Scientist: The target is the exodeoxyribonuclease 7 small subunit from Corynebacterium durum: MNENAFPAVETLTYEAALAELIEIVKILELGQMGLDESLKYWERAEALSKRCEEHLAGARQRVETALGTDNGNDATT

The starting antibody Fv, numbered sequentially along each chain, is: VH: EVQLVQSGAEVKKPGSSVKVSCKASGGTISNYPINWVRQAPGQGLEWMGGILAIIDTINYAQKFQGRVTITADESTSTAYMELSSLRSEDTAVYFCARVDLSWRRYIDIWGQGTMVTVSS VL: QSVLTQPPSASGTPGLRVTISCSGSSSYIGYYLINWYQHLPGTAPKLLIHSNNKRPSGVPDRFSGSKSGTSASLAISGLQSEDEADYYCAAPGGSLVTQVFGGGTKLTVL

Folding the sequences together gives this model.
Amino acid sequence: MNENAFPAVETLTYEAALAELIEIVKILELGQMGLDESLKYWERAEALSKRCEEHLAGARQRVETALGTDNGNDATT
Amino acid sequence: EVQLVQSGAEVKKPGSSVKVSCKASGGTISNYPINWVRQAPGQGLEWMGGILAIIDTINYAQKFQGRVTITADESTSTAYMELSSLRSEDTAVYFCARVDLSWRRYIDIWGQGTMVTVSS
Amino acid sequence: QSVLTQPPSASGTPGLRVTISCSGSSSYIGYYLINWYQHLPGTAPKLLIHSNNKRPSGVPDRFSGSKSGTSASLAISGLQSEDEADYYCAAPGGSLVTQVFGGGTKLTVL
């Protein structure tokens, strides 16, 4: 069942994911919602954090490629 | 039971500003997203912007960016929308609206509306 | 242009059923919760349906909502003359404060 009130995480830019993450963290810190709602927000925050990490990893890869340091096979370790 | 009570109708000249108030009776204003939505004659509902004061989040529709300012005063449980550089096409009824903060985020309470007429 | 597209008008016969559509991309309509508001000119809008198909207390059960693929629908059975109004679909946006409205449908009861 799709009960989504937020955009799909995979469609978010770094800036949009970070802004939403900050909003959600602030709401969670206020402690004004019940357990079920809090769990939904916690799950969303975790997904947003991973999305931000994906963007940062991609940016690191582009910098490494531009500097000529990327010949790497990251799967070896 | 919470109600949103808006300030009265205004008649304004082009180039001036208007500030509409929206007071929550029987509840708080800062813990819920408050939206401003207008309807010009013969037109549909148009989202202008919103504020969630307790986390300092404010967002404006691109069309109104630079002309609209939305604020909230927690001590009086009142939100405000100020629209500057008024033009005749800004003639409309302006509504404030409270959004449910739950995961579902729908408007659960509407203000009665404030007619703003911009004429020479 | 609105992300949510509604027909500008619809009409129905008293006692019968009418539906009002709200369409958009599947990445939008198929993903977000859709809400419906009734607006009688000269009054404040009123929530009819939230979360696709949930009816708040005080809304008659002849109002129902549904969503499938790229379209959401508001259905009104047992149509009454007082149902003549403007109807808007809406969805939340990307920020906690953002709402997106459809263009509205003027319903005439004939």

Colleague: Every structure and binding outcome here is computed, not measured.

Scientist: What does VH W103->L do?

Colleague: The tryptophan lies against target F6, K40, Y41 and R44, with a backbone hydrogen bond to E37. The design is predicted to bind worse than the start and has no reliable pose. Leucine is probably too small to span that surface.

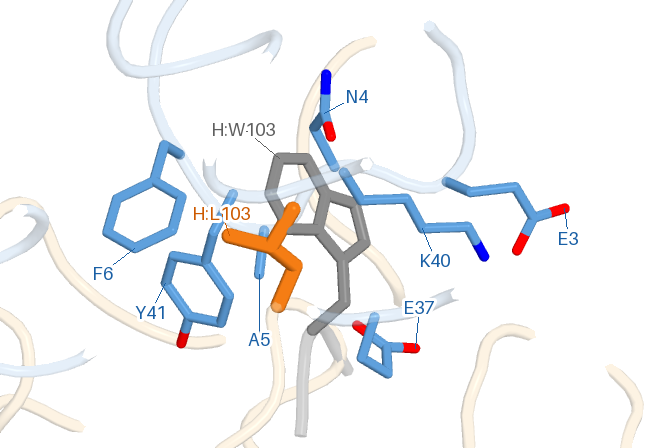
VH W103->L is shown near target F6, E37, K40 and Y41, with the old side chain gray, the new one orange and target residues blue. Each close-up shows one of several predicted models, with close polar atoms joined by dashes; some don't hold up in repeat predictions, and the text doesn't count them.

Scientist: And next door, VH S102->I?

Colleague: The serine only grazes target E37 and Y41. Isoleucine underperforms in silico, leaving the binder's placement uncertain. A bulkier, branched side chain may not fit here.

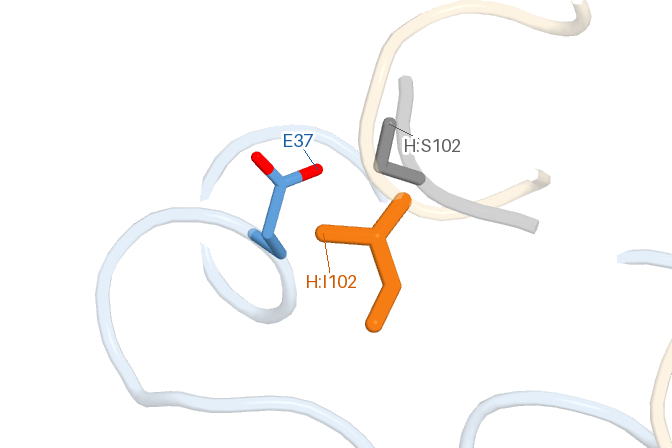
VH S102->I is overlaid on the earlier pose beside target E37.

Scientist: What about VL Y28->N + VL L33->G?

Colleague: VL Y28 has no steady contact, while VL L33 touches target E3 and A5 and pairs backbones with N4. This design is predicted to bind far better and becomes the running best.

In a shifted pose, VL N28 meets target F6 and VL G33 makes no lasting contact. VH S102 now rests against target E37, and both its backbone and VH R105 hydrogen-bond to target Y41. VH W103 and R105 leave target F6, and the arginine loses its bond to target A5. The reseated CDR-H3 may explain the gain, but neither replacement can be credited alone.

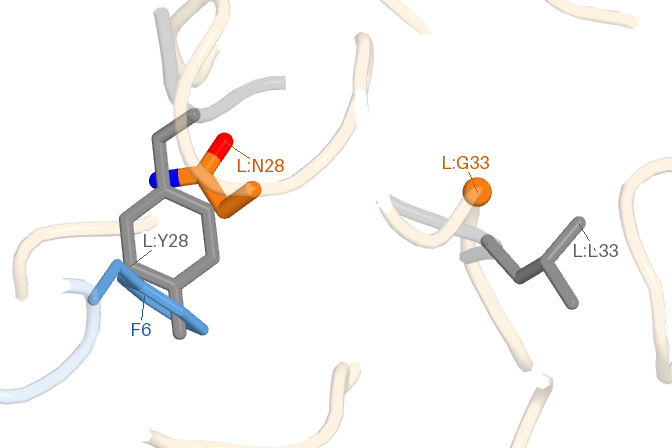
VL Y28->N + VL L33->G is shown with target F6, the old binder overlaid on the new pose.

Scientist: From there, how does VH L101->E fare?

Colleague: The leucine makes a backbone hydrogen bond to target Y41. Glutamate is computed to be strongly unfavorable, with no dependable pose. A charge probably suits the nonpolar neighborhood of target I27 and L30 poorly.

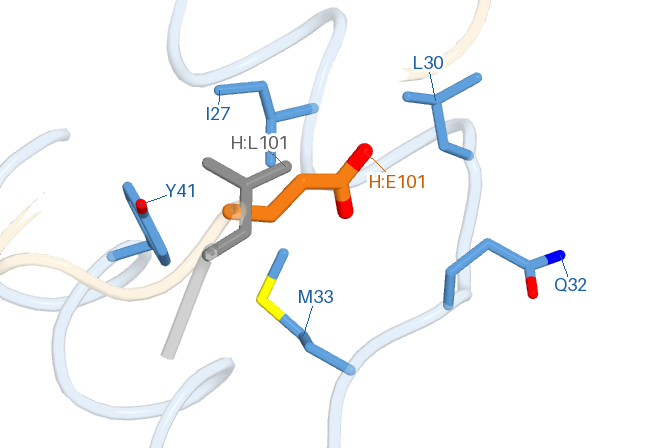
VH L101->E appears among target I27, L30, Q32 and Y41.

Scientist: What happens with VH I55->L?

Colleague: The isoleucine sits against target E23, K26 and I27, with a backbone hydrogen bond to K26. Leucine underperforms badly in silico. It still touches E23 and K26 but loses I27 and the bond. The pose shifts, separating VL A91 from target F6 and VL L96 from target Y41. Where the side chain branches seems to matter against this helix.

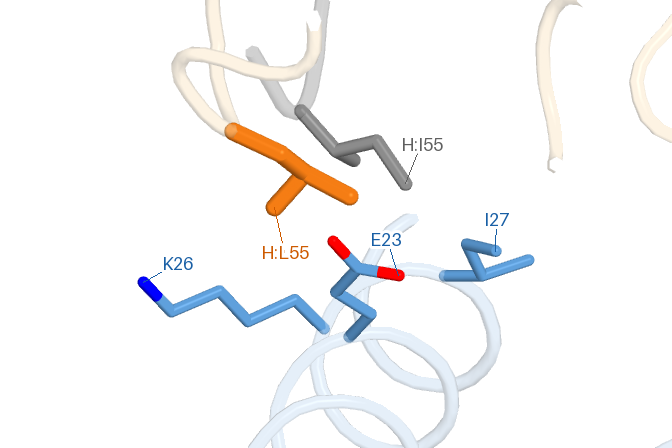
VH I55->L is shown against target E23, K26 and I27.

Scientist: And VH I55->L + VL G94->A?

Colleague: The isoleucine holds that same helix, and the glycine shares a backbone hydrogen bond with target A5. The pair is predicted to bind much worse, with no settled pose. The leucine could account for that, given its result alone.

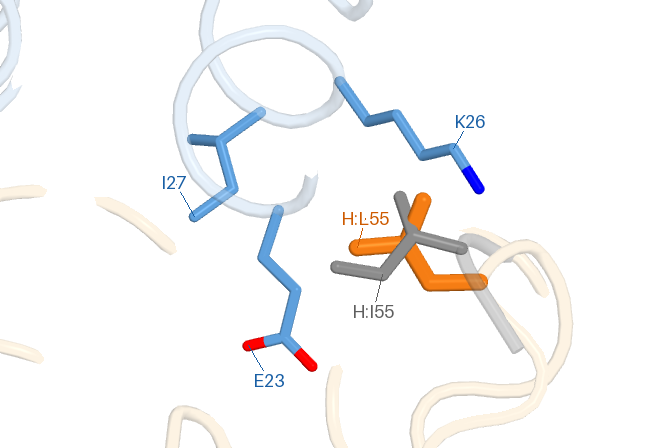
VH I55->L, one of the pair, appears with target E23, K26 and I27.

Scientist: How about VH L52->Y?

Colleague: The leucine just brushes target I27. Predicted binding is about the same, so the running best stays. Tyrosine makes fuller contact with I27, apparently without net benefit.

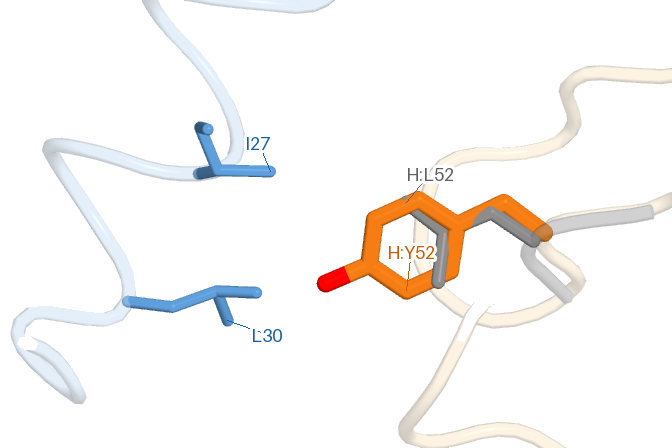
VH L52->Y is shown near target I27 and L30.

Scientist: What of VH R104->Y + VL G94->A?

Colleague: The arginine has no steady partner in the running best, and the glycine bonds to the backbone of target A5. The design is computed to be roughly neutral and is not kept. Tyrosine hydrogen-bonds to target K40, and alanine preserves the backbone bond, so both seem tolerated.

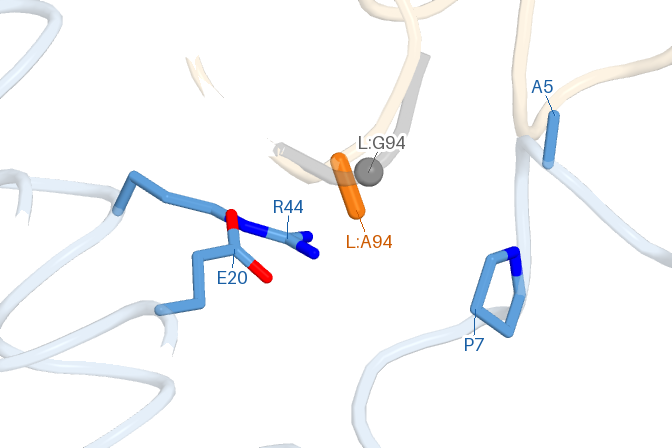
VL G94->A appears with target A5, P7, E20 and R44.

Scientist: And VH R105->N + VL G94->A?

Colleague: This arginine hydrogen-bonds to target Y41, and the glycine to target A5. The combination heavily underperforms in silico and cannot be placed reliably. Since the alanine seems tolerated, the likelier cause is asparagine being too short to reach Y41.

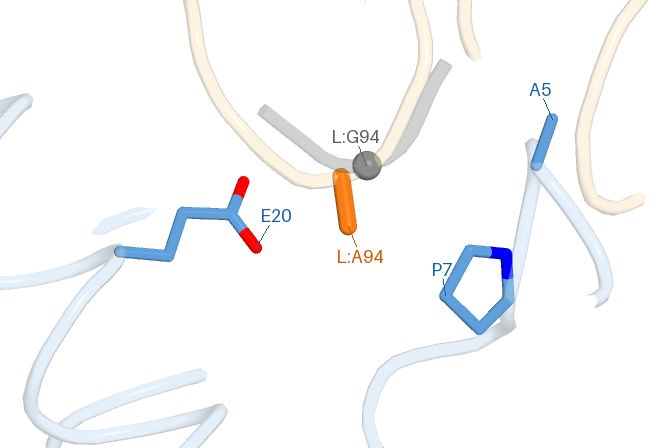
VL G94->A is shown beside target A5, P7 and E20.

Scientist: What does VH L101->F give?

Colleague: The leucine offers its backbone bond to target Y41. Phenylalanine is predicted to bind worse. It keeps that bond and adds contact with target I27 and Q32, but VL V3 loses target F6. Accommodating the ring may disturb the fit elsewhere.

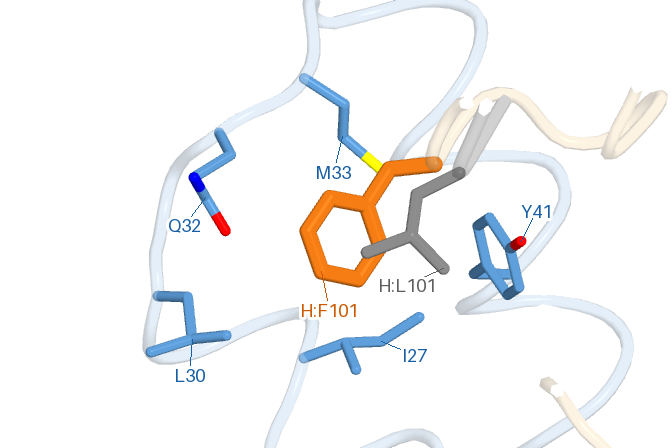
VH L101->F appears among target I27, Q32 and Y41.

Scientist: And VH L101->Q + VH S102->P?

Colleague: Both original residues make backbone bonds to target Y41, and the serine touches target E37. The pair is computed to be highly unfavorable, with no clear pose. Proline removes a backbone NH and constrains the loop, while glutamine adds polarity, so either could be responsible.

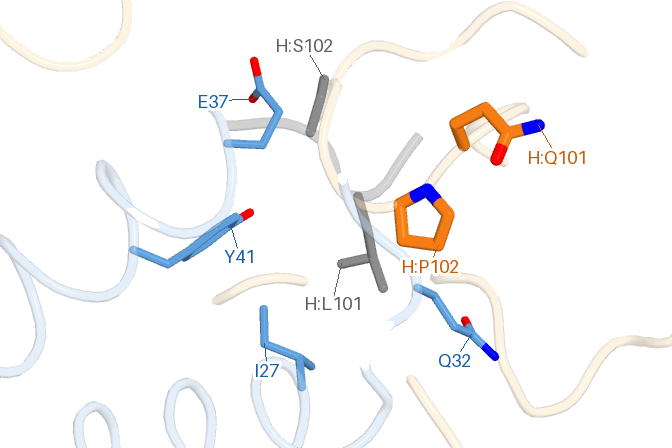
VH L101->Q + VH S102->P is overlaid on the earlier pose near target I27, E37 and Y41.

Scientist: How does VL P92->Q do?

Colleague: The proline only skims target F6. Glutamine is predicted to bind far worse, and its pose is unresolved. The contacts don't explain this, though proline may hold CDR-L3 in shape.

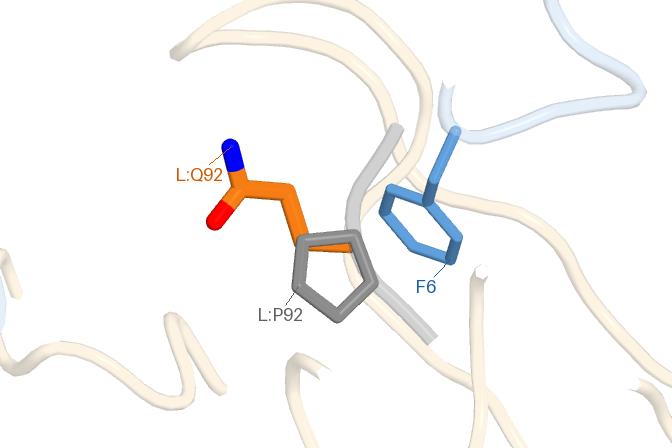
VL P92->Q is shown near target F6.

Scientist: What about its neighbor, VL G93->E?

Colleague: The glycine lightly touches target A5 and F6. Glutamate outperforms the running best in silico and is carried forward. It has no steady target contact, and the pose shifts so that VL V3, N28 and A91 all leave target F6. These contacts offer no clear reason for the gain.

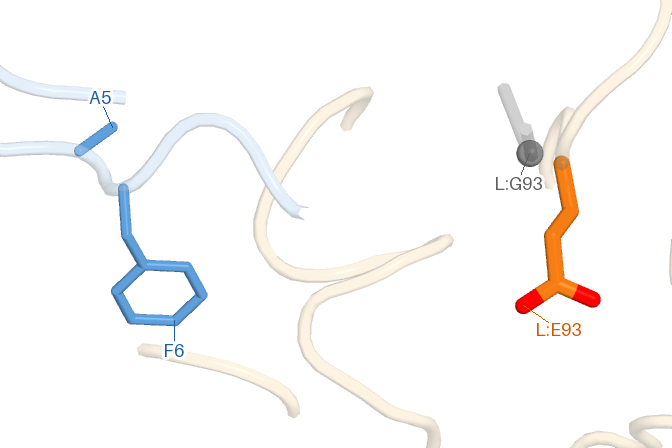
VL G93->E appears beside target A5 and F6.

Scientist: On that background, what does VH L101->V do?

Colleague: The leucine still has its backbone bond to target Y41. Valine underperforms sharply in silico, without a trustworthy pose. With the other replacements here, this suggests a need for leucine's length and shape as well as its nonpolar character.

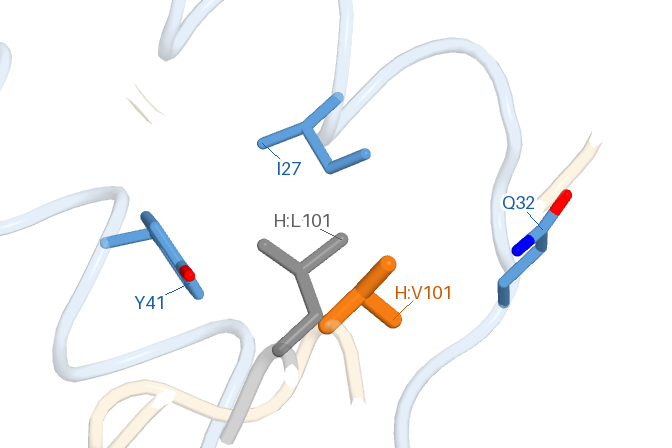
VH L101->V is shown with target I27, Q32 and Y41.

Scientist: And VL S26->D + VL Y32->E?

Colleague: The serine contacts target F6, and the tyrosine hydrogen-bonds to target E20. This design is predicted to bind much worse and has no definite placement. Glutamate may repel E20, or aspartate may sit poorly against F6; the effects aren't separated.

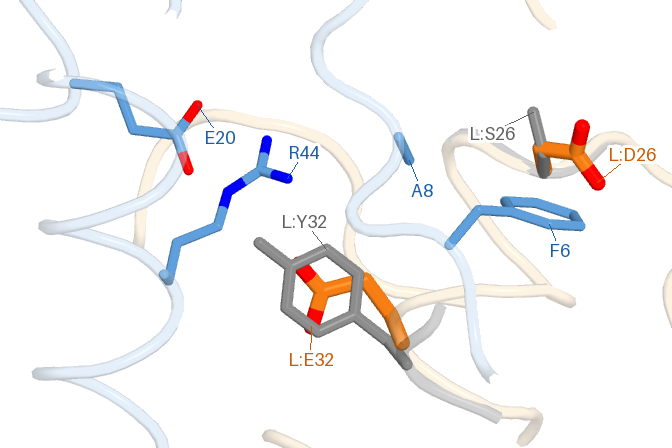
VL S26->D + VL Y32->E is overlaid on the earlier pose near target F6, E20 and R44.

Scientist: What comes of VH L52->K + VL Y31->W?

Colleague: The leucine grazes target I27, while the tyrosine lies along target F6, P7, A8 and R44. The pair is computed to be very unfavorable, with no reliable pose. Either a charge beside I27 or crowding by the larger ring could be the cause.

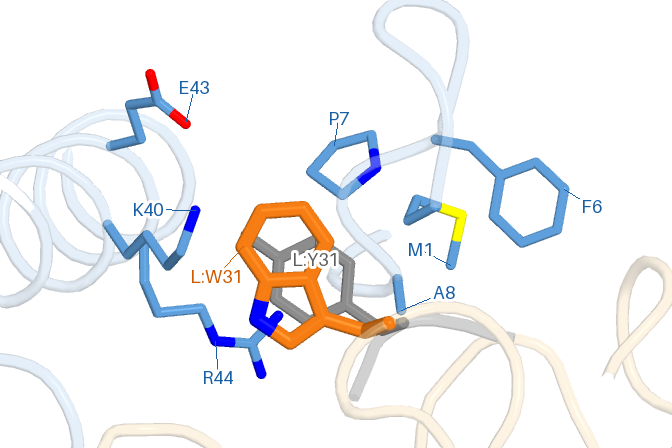
VL Y31->W is overlaid on the earlier pose by target F6, P7, A8 and R44.

Scientist: And VL Y31->E?

Colleague: The tyrosine has those same contacts with target F6, P7, A8 and R44. Glutamate is predicted to bind better and joins the running best. It still touches F6, P7 and A8, hydrogen-bonds to the A8 backbone and forms a salt bridge with R44. VH W103 also regains target F6. The carboxylate probably helps by pairing with both a backbone NH and a positive charge.

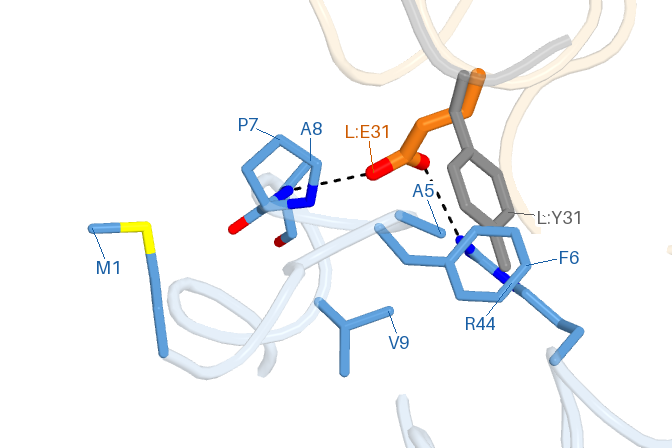
VL Y31->E appears with target F6, P7, A8 and R44.

Scientist: Which design is best overall?

Colleague: The one carrying VL Y28->N + VL Y31->E + VL L33->G + VL G93->E, with VH unchanged. It is predicted to bind far better than the start, with a confidently modelled interface. Its sequence is: VH: EVQLVQSGAEVKKPGSSVKVSCKASGGTISNYPINWVRQAPGQGLEWMGGILAIIDTINYAQKFQGRVTITADESTSTAYMELSSLRSEDTAVYFCARVDLSWRRYIDIWGQGTMVTVSS VL: QSVLTQPPSASGTPGLRVTISCSGSSSNIGEYGINWYQHLPGTAPKLLIHSNNKRPSGVPDRFSGSKSGTSASLAISGLQSEDEADYYCAAPEGSLVTQVFGGGTKLTVL

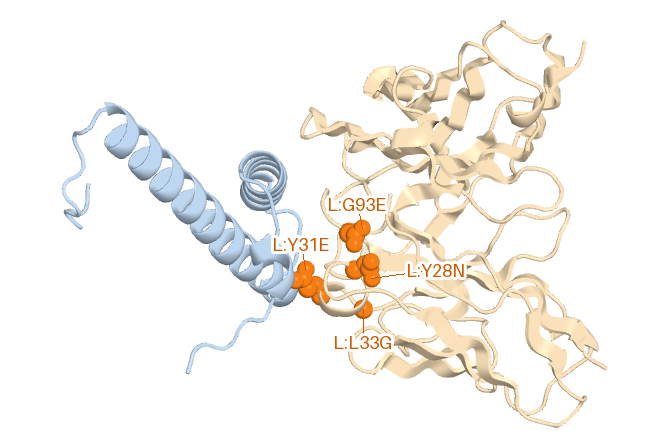
The final complex shows the target pale blue and the binder pale orange, with side chains that differ from the start as orange spheres.

Scientist: So what does this target want from a binder?

Colleague: The predictions favor a large aromatic at VH 103, spanning target F6, K40, Y41 and R44. Around it, they favor leucine at VH 101, a small serine at VH 102 and a long arginine at VH 105, all hydrogen-bonding to target Y41, the first two through backbone. The target helix from E23 to L30 takes nonpolar side chains from VH I54, VH I55 and VL L96, plus a hydrogen bond from VL S95.

They also favor an acid at VL 31 facing target R44, and tyrosine at VL 32 bonding to target E20 and R44. VL N28 with G33, and VL E93, may help indirectly through the pose.

They argue against shrinking VH W103, enlarging VH S102, changing the size or polarity of VH L101, altering the branching of VH I55 or giving up VL P92. Acids need careful placement too, since one at VH 101, or a pair at VL 26 and 32, is computed to be strongly unfavorable.